# Reshaping a nanobody against a DUF4936 family protein

The target was a DUF4936 family protein from Betaproteobacteria. The nanobody's site combined a helical surface with neighbouring strands, mixing nonpolar side chains with exposed arginines.

Target sequence: MHPGRRRLFIYYRVDAARAQDALVEVGRMQAALCAHHAGLLAELLRRPGSTDSEVTVMETYMLDAPYGIDERLQAEIEDAAAQALAGWLCGARHVEVFEPCA

Starting nanobody: QVQLQESGGGLVQAGGSLRLSCVASGRTFSGDWTVWFRQAPGKERKFVAAILDSETYYAESVKGRFTISRDNAKNTVHLQMNSLKPEDTAVYYCHSLDLETIRSYWGKGTQVTVSS

The predicted pose of the binder on its target:
């Protein structure tokens, strides 16, 4: 029996002074992933009220499929992010998996 | 104050063409990631095409048929849709991510209907 529609929520901090450049790379990564994976929806969000020194960013991923984002696609997303964000992060990249209730 | 307005949708026969436009007011598209999505009835939104500066990306299902472009002088992003198929029937949404403020904006969408 498969889990419900698995969704990824991934957050981290980036230096506010470099945030534009970092998010160009994240946007490029997300566009490439969505172009390659039919039905993949990706968004980029920020925590409002960020400090002058750091911006908290969230990547979201959903897939229009019964299982959602399976472990193989999750690993591909994490590998792409490791390449795109090399040297940009302040601290850890937090990966969380959720599914719709019920 | 920032608003995105899509236009250019309509009813067209299979094999035909449409050109969608997304015009921003209240800011410029320059430096934004701009994405076209589409949503068929009862389905999730799906990625169609994206543009940043001169870089473009396309979903496999539209590659070779659709072209995304930006006209900075008119503050407009276009989606040229050729060789349309009934499967392209959807509401098309324009989305823009302002990389300075990390804020996103959505248009209200424009309906595209491709009849066989």
């Amino acid at each position: 029996m498969h889990p419900g529609r698995r969704r990824l929520f991934i957050y981290y901090r980036v230096d506010a002074a470099r945030a534009q450049d970092a998010l160009v790379e994240v946007g490029r990564m997300q566009a490439a992933l969505c172009a390659h994976h039919a039905g993949l929806l990706a968004e980029l969000l920020r925590r409002p009220g960020s400090t002058d020194s750091e911006v908290t960013v969230m990547e979201t991923y959903m897939l229009d499929a019964p299982y959602g984002i399976d472990e193989r696609l999750q690993a591909e997303i994490e590998d792409a992010a490791a390449q795109a964000l090399a040297g940009w992060l302040c601290g850890a990249r937090h990966v969380e998996v959720f599914e719709p209730c019920a | 104050q920032v608003q995105l307005q899509e236009s250019g949708g309509g009813l067209v026969q299979a094999g035909g063409s449409l050109r969608l436009s997304c015009v921003a007011s209240g800011r410029t598209f320059s430096g934004d990631w701009t994405v076209w999505f589409r949503q068929a009835p009862g389905k999730e939104r799906k990625f169609v095409a994206a543009i940043l500066d001169s870089e473009t990306y396309y979903a496999e299902s539209v590659k070779g048929r659709f072209t995304i472009s930006r006209d900075n002088a008119k503050n407009t992003v276009h989606l040229q849709m050729n060789s349309l198929k009934p499967e392209d029937t959807a509401v098309y949404y324009c989305h823009s991510l302002d990389l300075e403020t990390i804020r996103s904006y959505w248009g209200k969408g424009t309906q595209v209907t491709v009849s066989s």

All structures and binding effects here were computed, not measured, and the predictions may be mistaken. Numbering runs sequentially along each chain, without an antibody numbering scheme. Each design was built on and compared with the best so far, called the parent.

## The edges of the helical surface

The substitution E55W in CDR2 made the modelled interaction much weaker. The binder's Glu55 had formed a salt bridge with target Arg28, and with tryptophan there, no reliable binding arrangement emerged. A bulky, neutral ring probably could not replace that charge pairing.

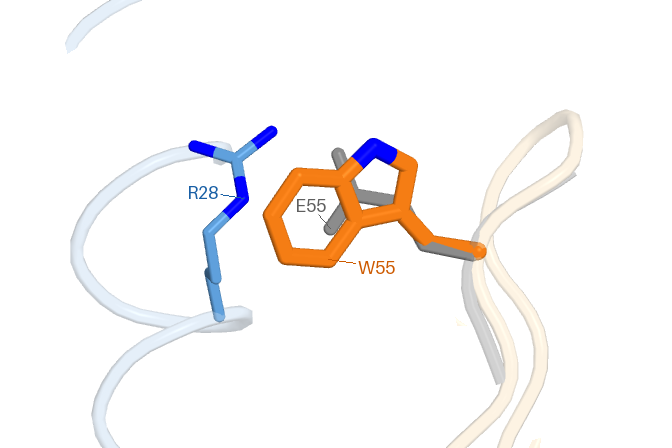
E55W beside target Arg28, overlaid on the parent's pose, with the old side chain gray, the new one orange and target residues blue. The close-ups each come from a single predicted structure, whose polar contacts are dashed; the text goes by what most predictions agree on, which may be fewer bonds.

With E100K in CDR3, the modelled interaction grew stronger. Both glutamate and lysine only grazed target Gln20, so direct contacts did not explain the gain. This design became the parent.

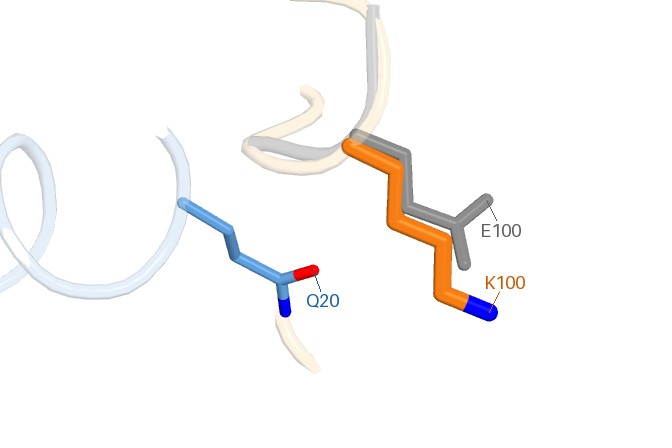
E100K near target Gln20.

## Nonpolar contacts along the helix and strands

L99F in CDR3 weakened the modelled interaction. The binder's Leu99 had rested against target Leu23 and Val24. Phenylalanine kept those contacts and reached Gln20, but binder Leu52 lost touch with Val24, suggesting that the larger ring disturbed nearby packing.

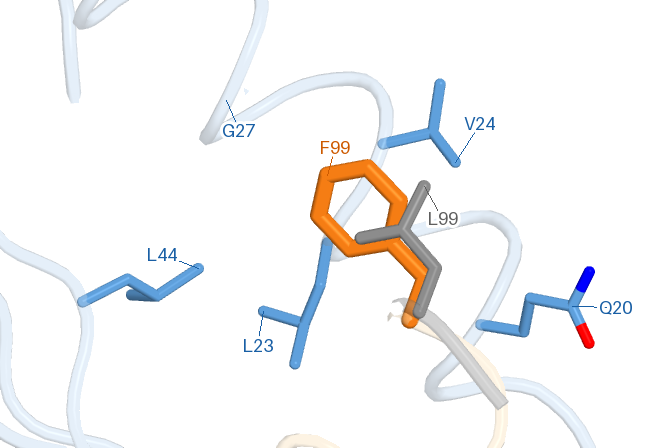
L99F with target Gln20, Leu23, Val24, Gly27 and Leu44.

The modelled interaction was weaker after Y57T in CDR2. Tyrosine had covered target Ala31 and Ala32, whereas the shorter threonine reached only Ala31. Elsewhere, binder Phe47 met Ala31 and binder Glu60 formed a backbone hydrogen bond with Ala35, while Leu99 lost target Val24. The new contacts apparently did not make up for the lost coverage.

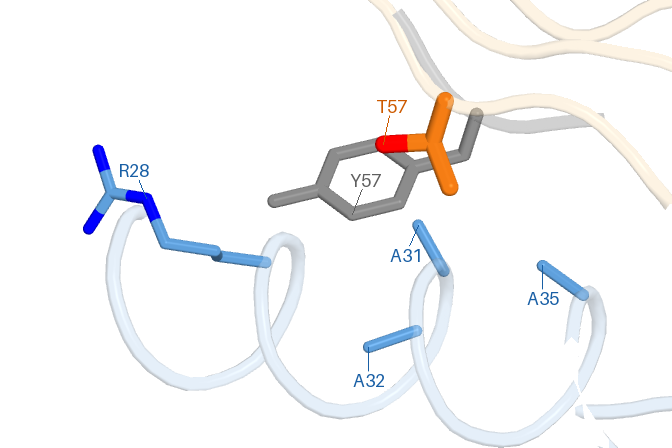
Y57T with target Arg28, Ala31, Ala32 and Ala35.

I102L in CDR3 left the modelled interaction far weaker. Isoleucine had nestled against target Leu23, Arg46 and Val55, with its backbone hydrogen-bonded to Arg46. Leucine, the same size but branched farther from the backbone, lost both Val55 and the hydrogen bond.

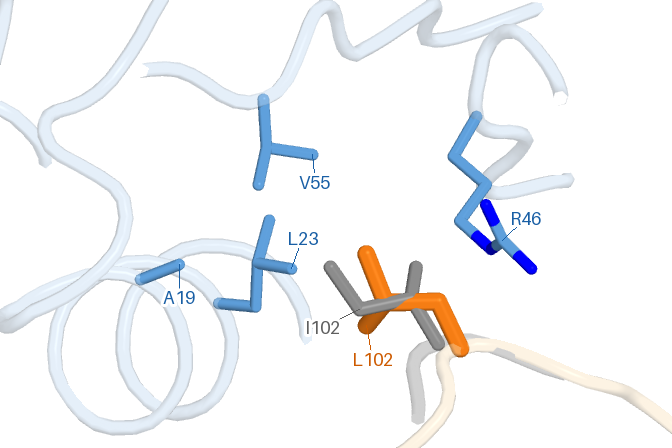
I102L with target Ala19, Leu23, Arg46 and Val55.

Combining Y58F in CDR2 with I102L gave a weaker modelled interaction than the parent's. Binder residue 58 only brushed target Ala35, with or without its hydroxyl. This time Leu102 retained all of isoleucine's contacts, so the contacts did not account for the decline. Taken together, the two designs suggested a preference for isoleucine's shape.

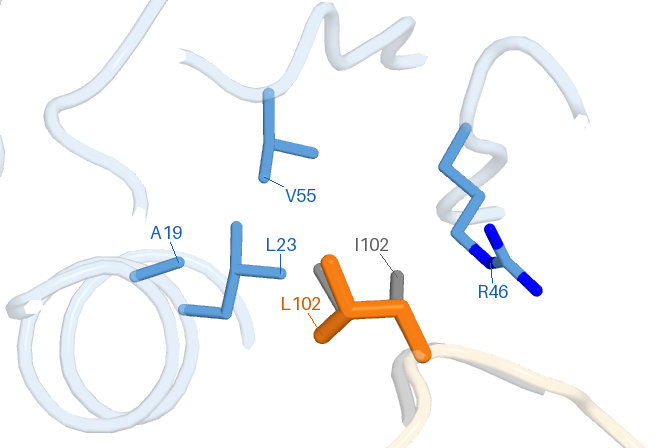
I102L in the design also carrying Y58F, with target Ala19, Leu23, Arg46 and Val55.

Y57F strengthened the modelled interaction. Phenylalanine still covered target Ala31 and Ala32 and also leaned against Arg28, although binder Trp33 lost its contact with Ala31. Removing the hydroxyl while keeping the ring plausibly suited this alanine-rich surface. The new parent carried E100K and Y57F.

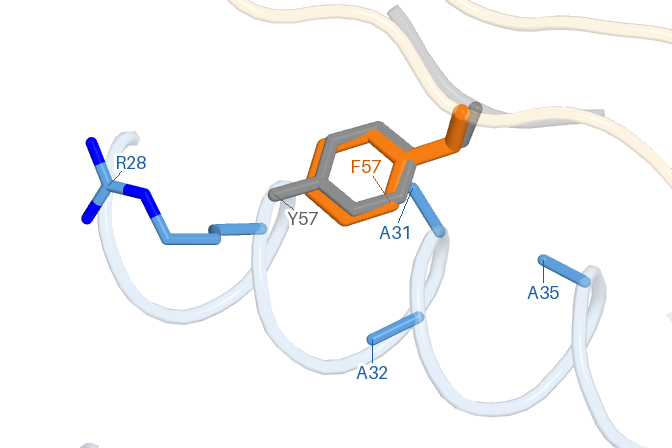
Y57F with target Arg28, Ala31, Ala32 and Ala35.

## The surface around target Val24 and Gly27

On this parent, L99F made the modelled interaction much weaker. Phenylalanine touched target Leu23 and Val24 just as leucine had, and binder Trp33 regained Ala31. Those contacts offered no clear reason for so large a drop.

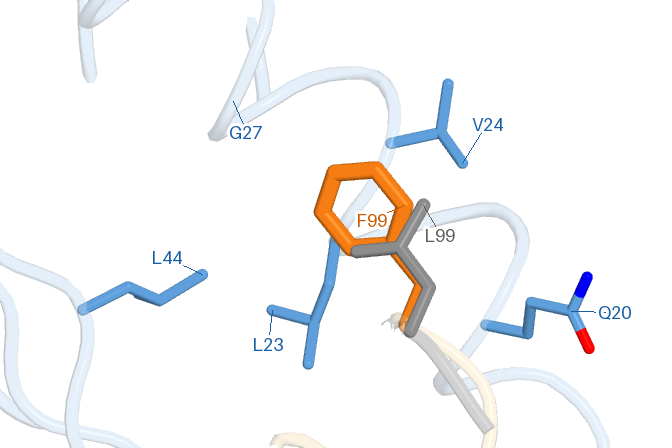
L99F in the Phe57 background, with target Gln20, Leu23, Val24, Gly27 and Leu44.

A far weaker modelled interaction followed W33A in CDR1. Tryptophan had lain over target Gly27 and Arg28 and hydrogen-bonded to the backbone of Val24, whereas alanine made no lasting contact. Binder Leu52 and Asp53 engaged target Arg28, the latter through a salt bridge, and Lys100 settled against Gln20. Glycine has no side chain to fill the space above it, so alanine may have left a gap that these gains could not offset.

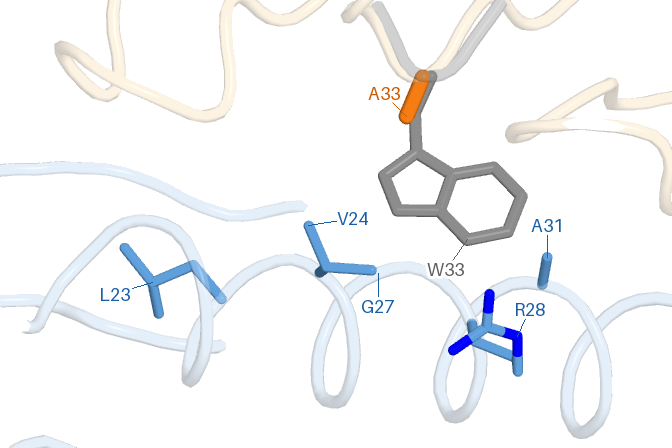
W33A with target Leu23, Val24, Gly27, Arg28 and Ala31.

When W33L and L99F were made together, the modelled interaction became stronger. Leu33 kept contact with target Gly27 but gave up Arg28 and the hydrogen bond. Phe99 now extended across Leu23, Val24 and Gly27, and binder Leu52 shifted from Val24 to Arg28.

Since L99F had been unfavourable beside Trp33, the smaller leucine may have made room for the ring while still covering the helix. W33L was never tried alone, so the gain could only be assigned to the pair. Both substitutions joined E100K and Y57F in the parent.

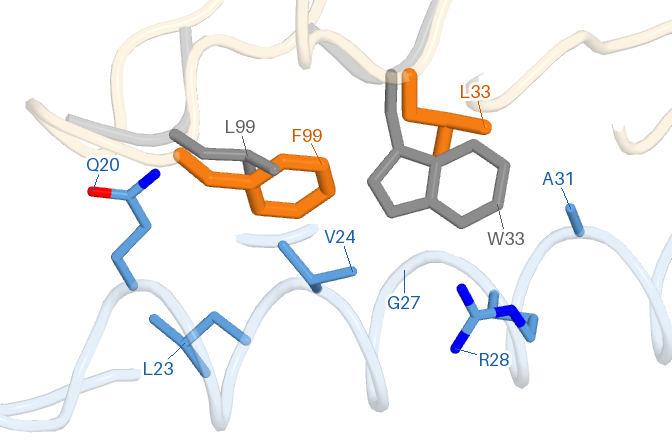
W33L and L99F with target Gln20, Leu23, Val24, Gly27, Arg28 and Ala31.

## CDR2 and the neighbouring CDR3 contacts

A50N with Y58D, both in CDR2, greatly weakened the modelled interaction. The original residues had lightly touched target Ala31 and Ala35, respectively, and the new design had no dependable pose. Polar groups may have been poorly accommodated beside these alanines, but the substitutions' effects could not be separated.

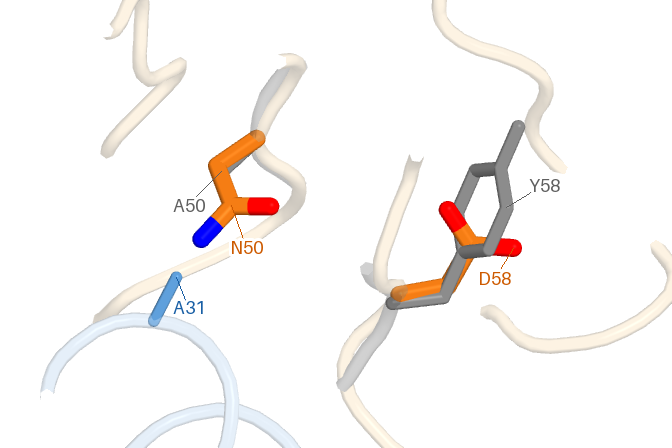
A50N and Y58D, overlaid on the parent's pose, with target Ala31.

After F57L, the modelled interaction was weaker. Leucine touched target Ala31 and Ala32, as phenylalanine did in this parent, so no lost contact explained it. Considered alongside Y57T, the result suggested that a flat ring fitted this shallow surface better than a branched side chain.

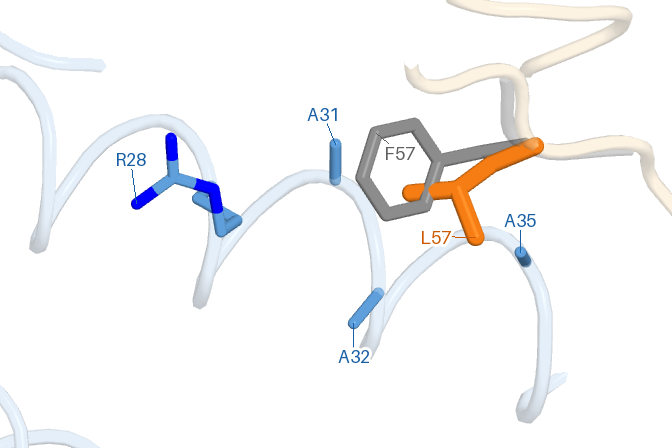
F57L with target Arg28, Ala31, Ala32 and Ala35.

Pairing A50D with F99I produced a much weaker modelled interaction. No convincing complex was predicted. Aspartate introduced a charge near target Ala31, while isoleucine removed the ring that had spanned Leu23, Val24 and Gly27. Either could have been responsible.

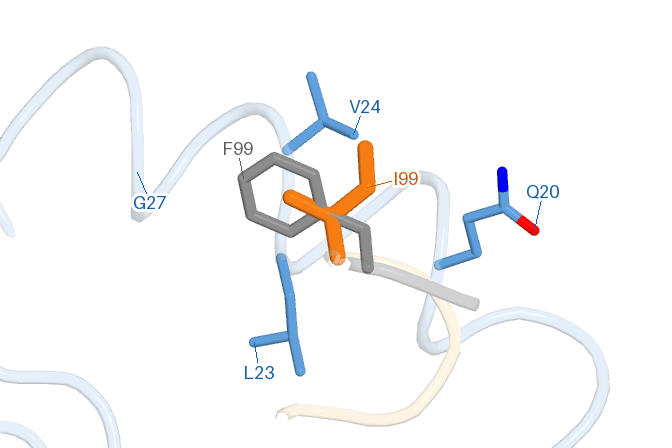
F99I from the design also carrying A50D, overlaid on the parent's pose, with target Gln20, Leu23, Val24 and Gly27.

The modelled interaction also became far weaker with E55R and L97E together. The binder's position on the target became uncertain. Arginine would have replaced the salt bridge to target Arg28 with like charges, and glutamate would have placed a charge where binder Leu97 had met target Leu44. Both looked unfavourable, though neither was isolated.

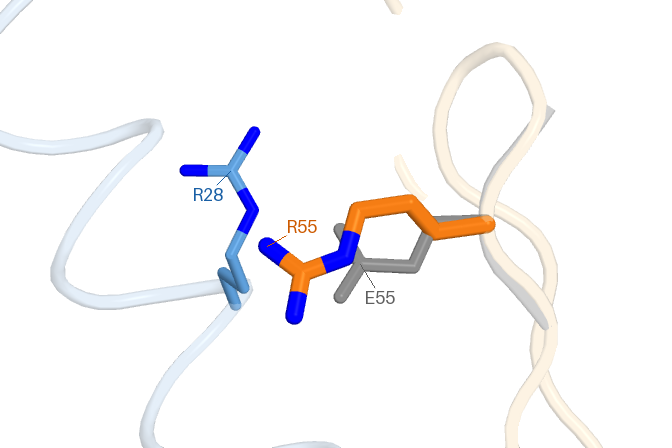
E55R from the design also carrying L97E, overlaid on the parent's pose, with target Arg28.

A59T left the modelled interaction essentially unchanged. Alanine had skimmed target Ala35, and threonine skimmed Ala38 as well. Such glancing contacts probably contributed little, and the substitution was not kept.

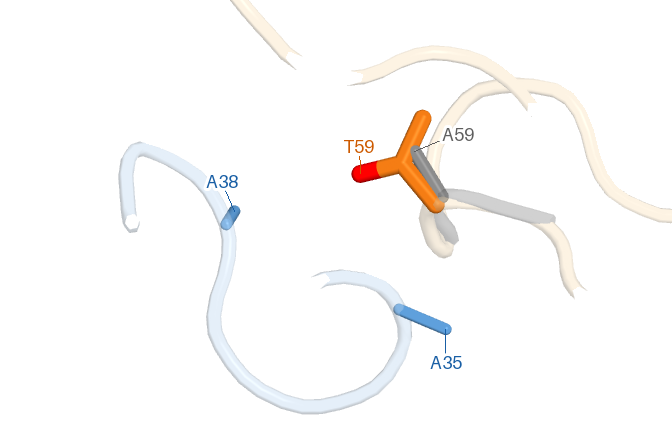
A59T near target Ala35 and Ala38.

With L52P, the modelled interaction weakened sharply. Proline retained leucine's contact with target Arg28 and added Ala31, while binder Phe57 gained Ala35. The extra contacts did not explain the loss, but proline restricts the backbone and may have strained CDR2.

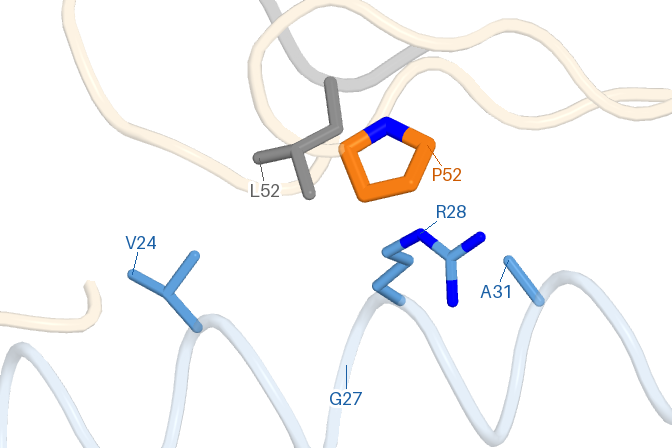
L52P with target Val24, Gly27, Arg28 and Ala31.

## The interface as a whole

The best design carried W33L, Y57F, L99F and E100K. Its modelled interaction was much stronger than the starting nanobody's, and its interface was predicted with confidence.

Final nanobody: QVQLQESGGGLVQAGGSLRLSCVASGRTFSGDLTVWFRQAPGKERKFVAAILDSETFYAESVKGRFTISRDNAKNTVHLQMNSLKPEDTAVYYCHSLDFKTIRSYWGKGTQVTVSS

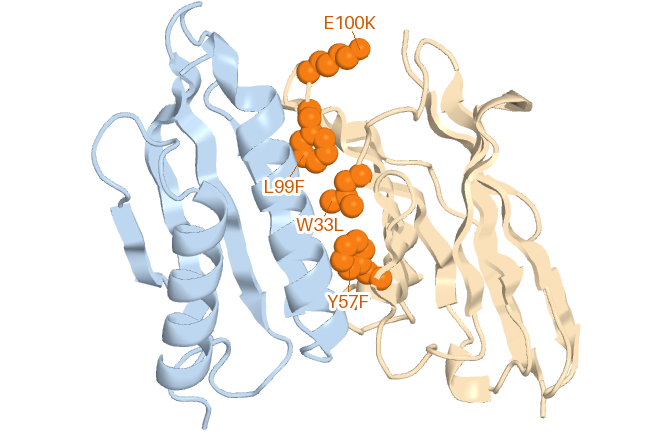
The final complex, with the target pale blue, the binder pale orange and the substituted side chains as orange spheres.

The predictions favoured close nonpolar coverage of the target's helix. Binder Leu33 and Phe99 worked as a pair over Leu23, Val24 and Gly27, and phenylalanine at 57 best suited Ala31 and Ala32. Binder Glu55 supplied a negative charge for target Arg28, with Leu52 alongside. Isoleucine was preferred at 102, against target Leu23, Arg46 and Val55, and lysine outperformed glutamate at 100 for unclear reasons.

The rest of the interface included binder Leu97 on target Leu44, a hydrogen bond from the Thr101 backbone to Arg46, and a framework salt bridge from Lys46 to Asp64. Framework Phe37 met target Leu41, and Phe47 met Cys34 and Ala35. Of these binder positions, only 97 was varied, and never alone.

The predictions argued against removing the acid at 55, placing phenylalanine at 99 beside Trp33, shrinking 33 to alanine, losing the ring at 57, or using leucine at 102 or proline at 52. They also cautioned against polar or charged residues at 50, 58 and 97, although that evidence came only from paired substitutions.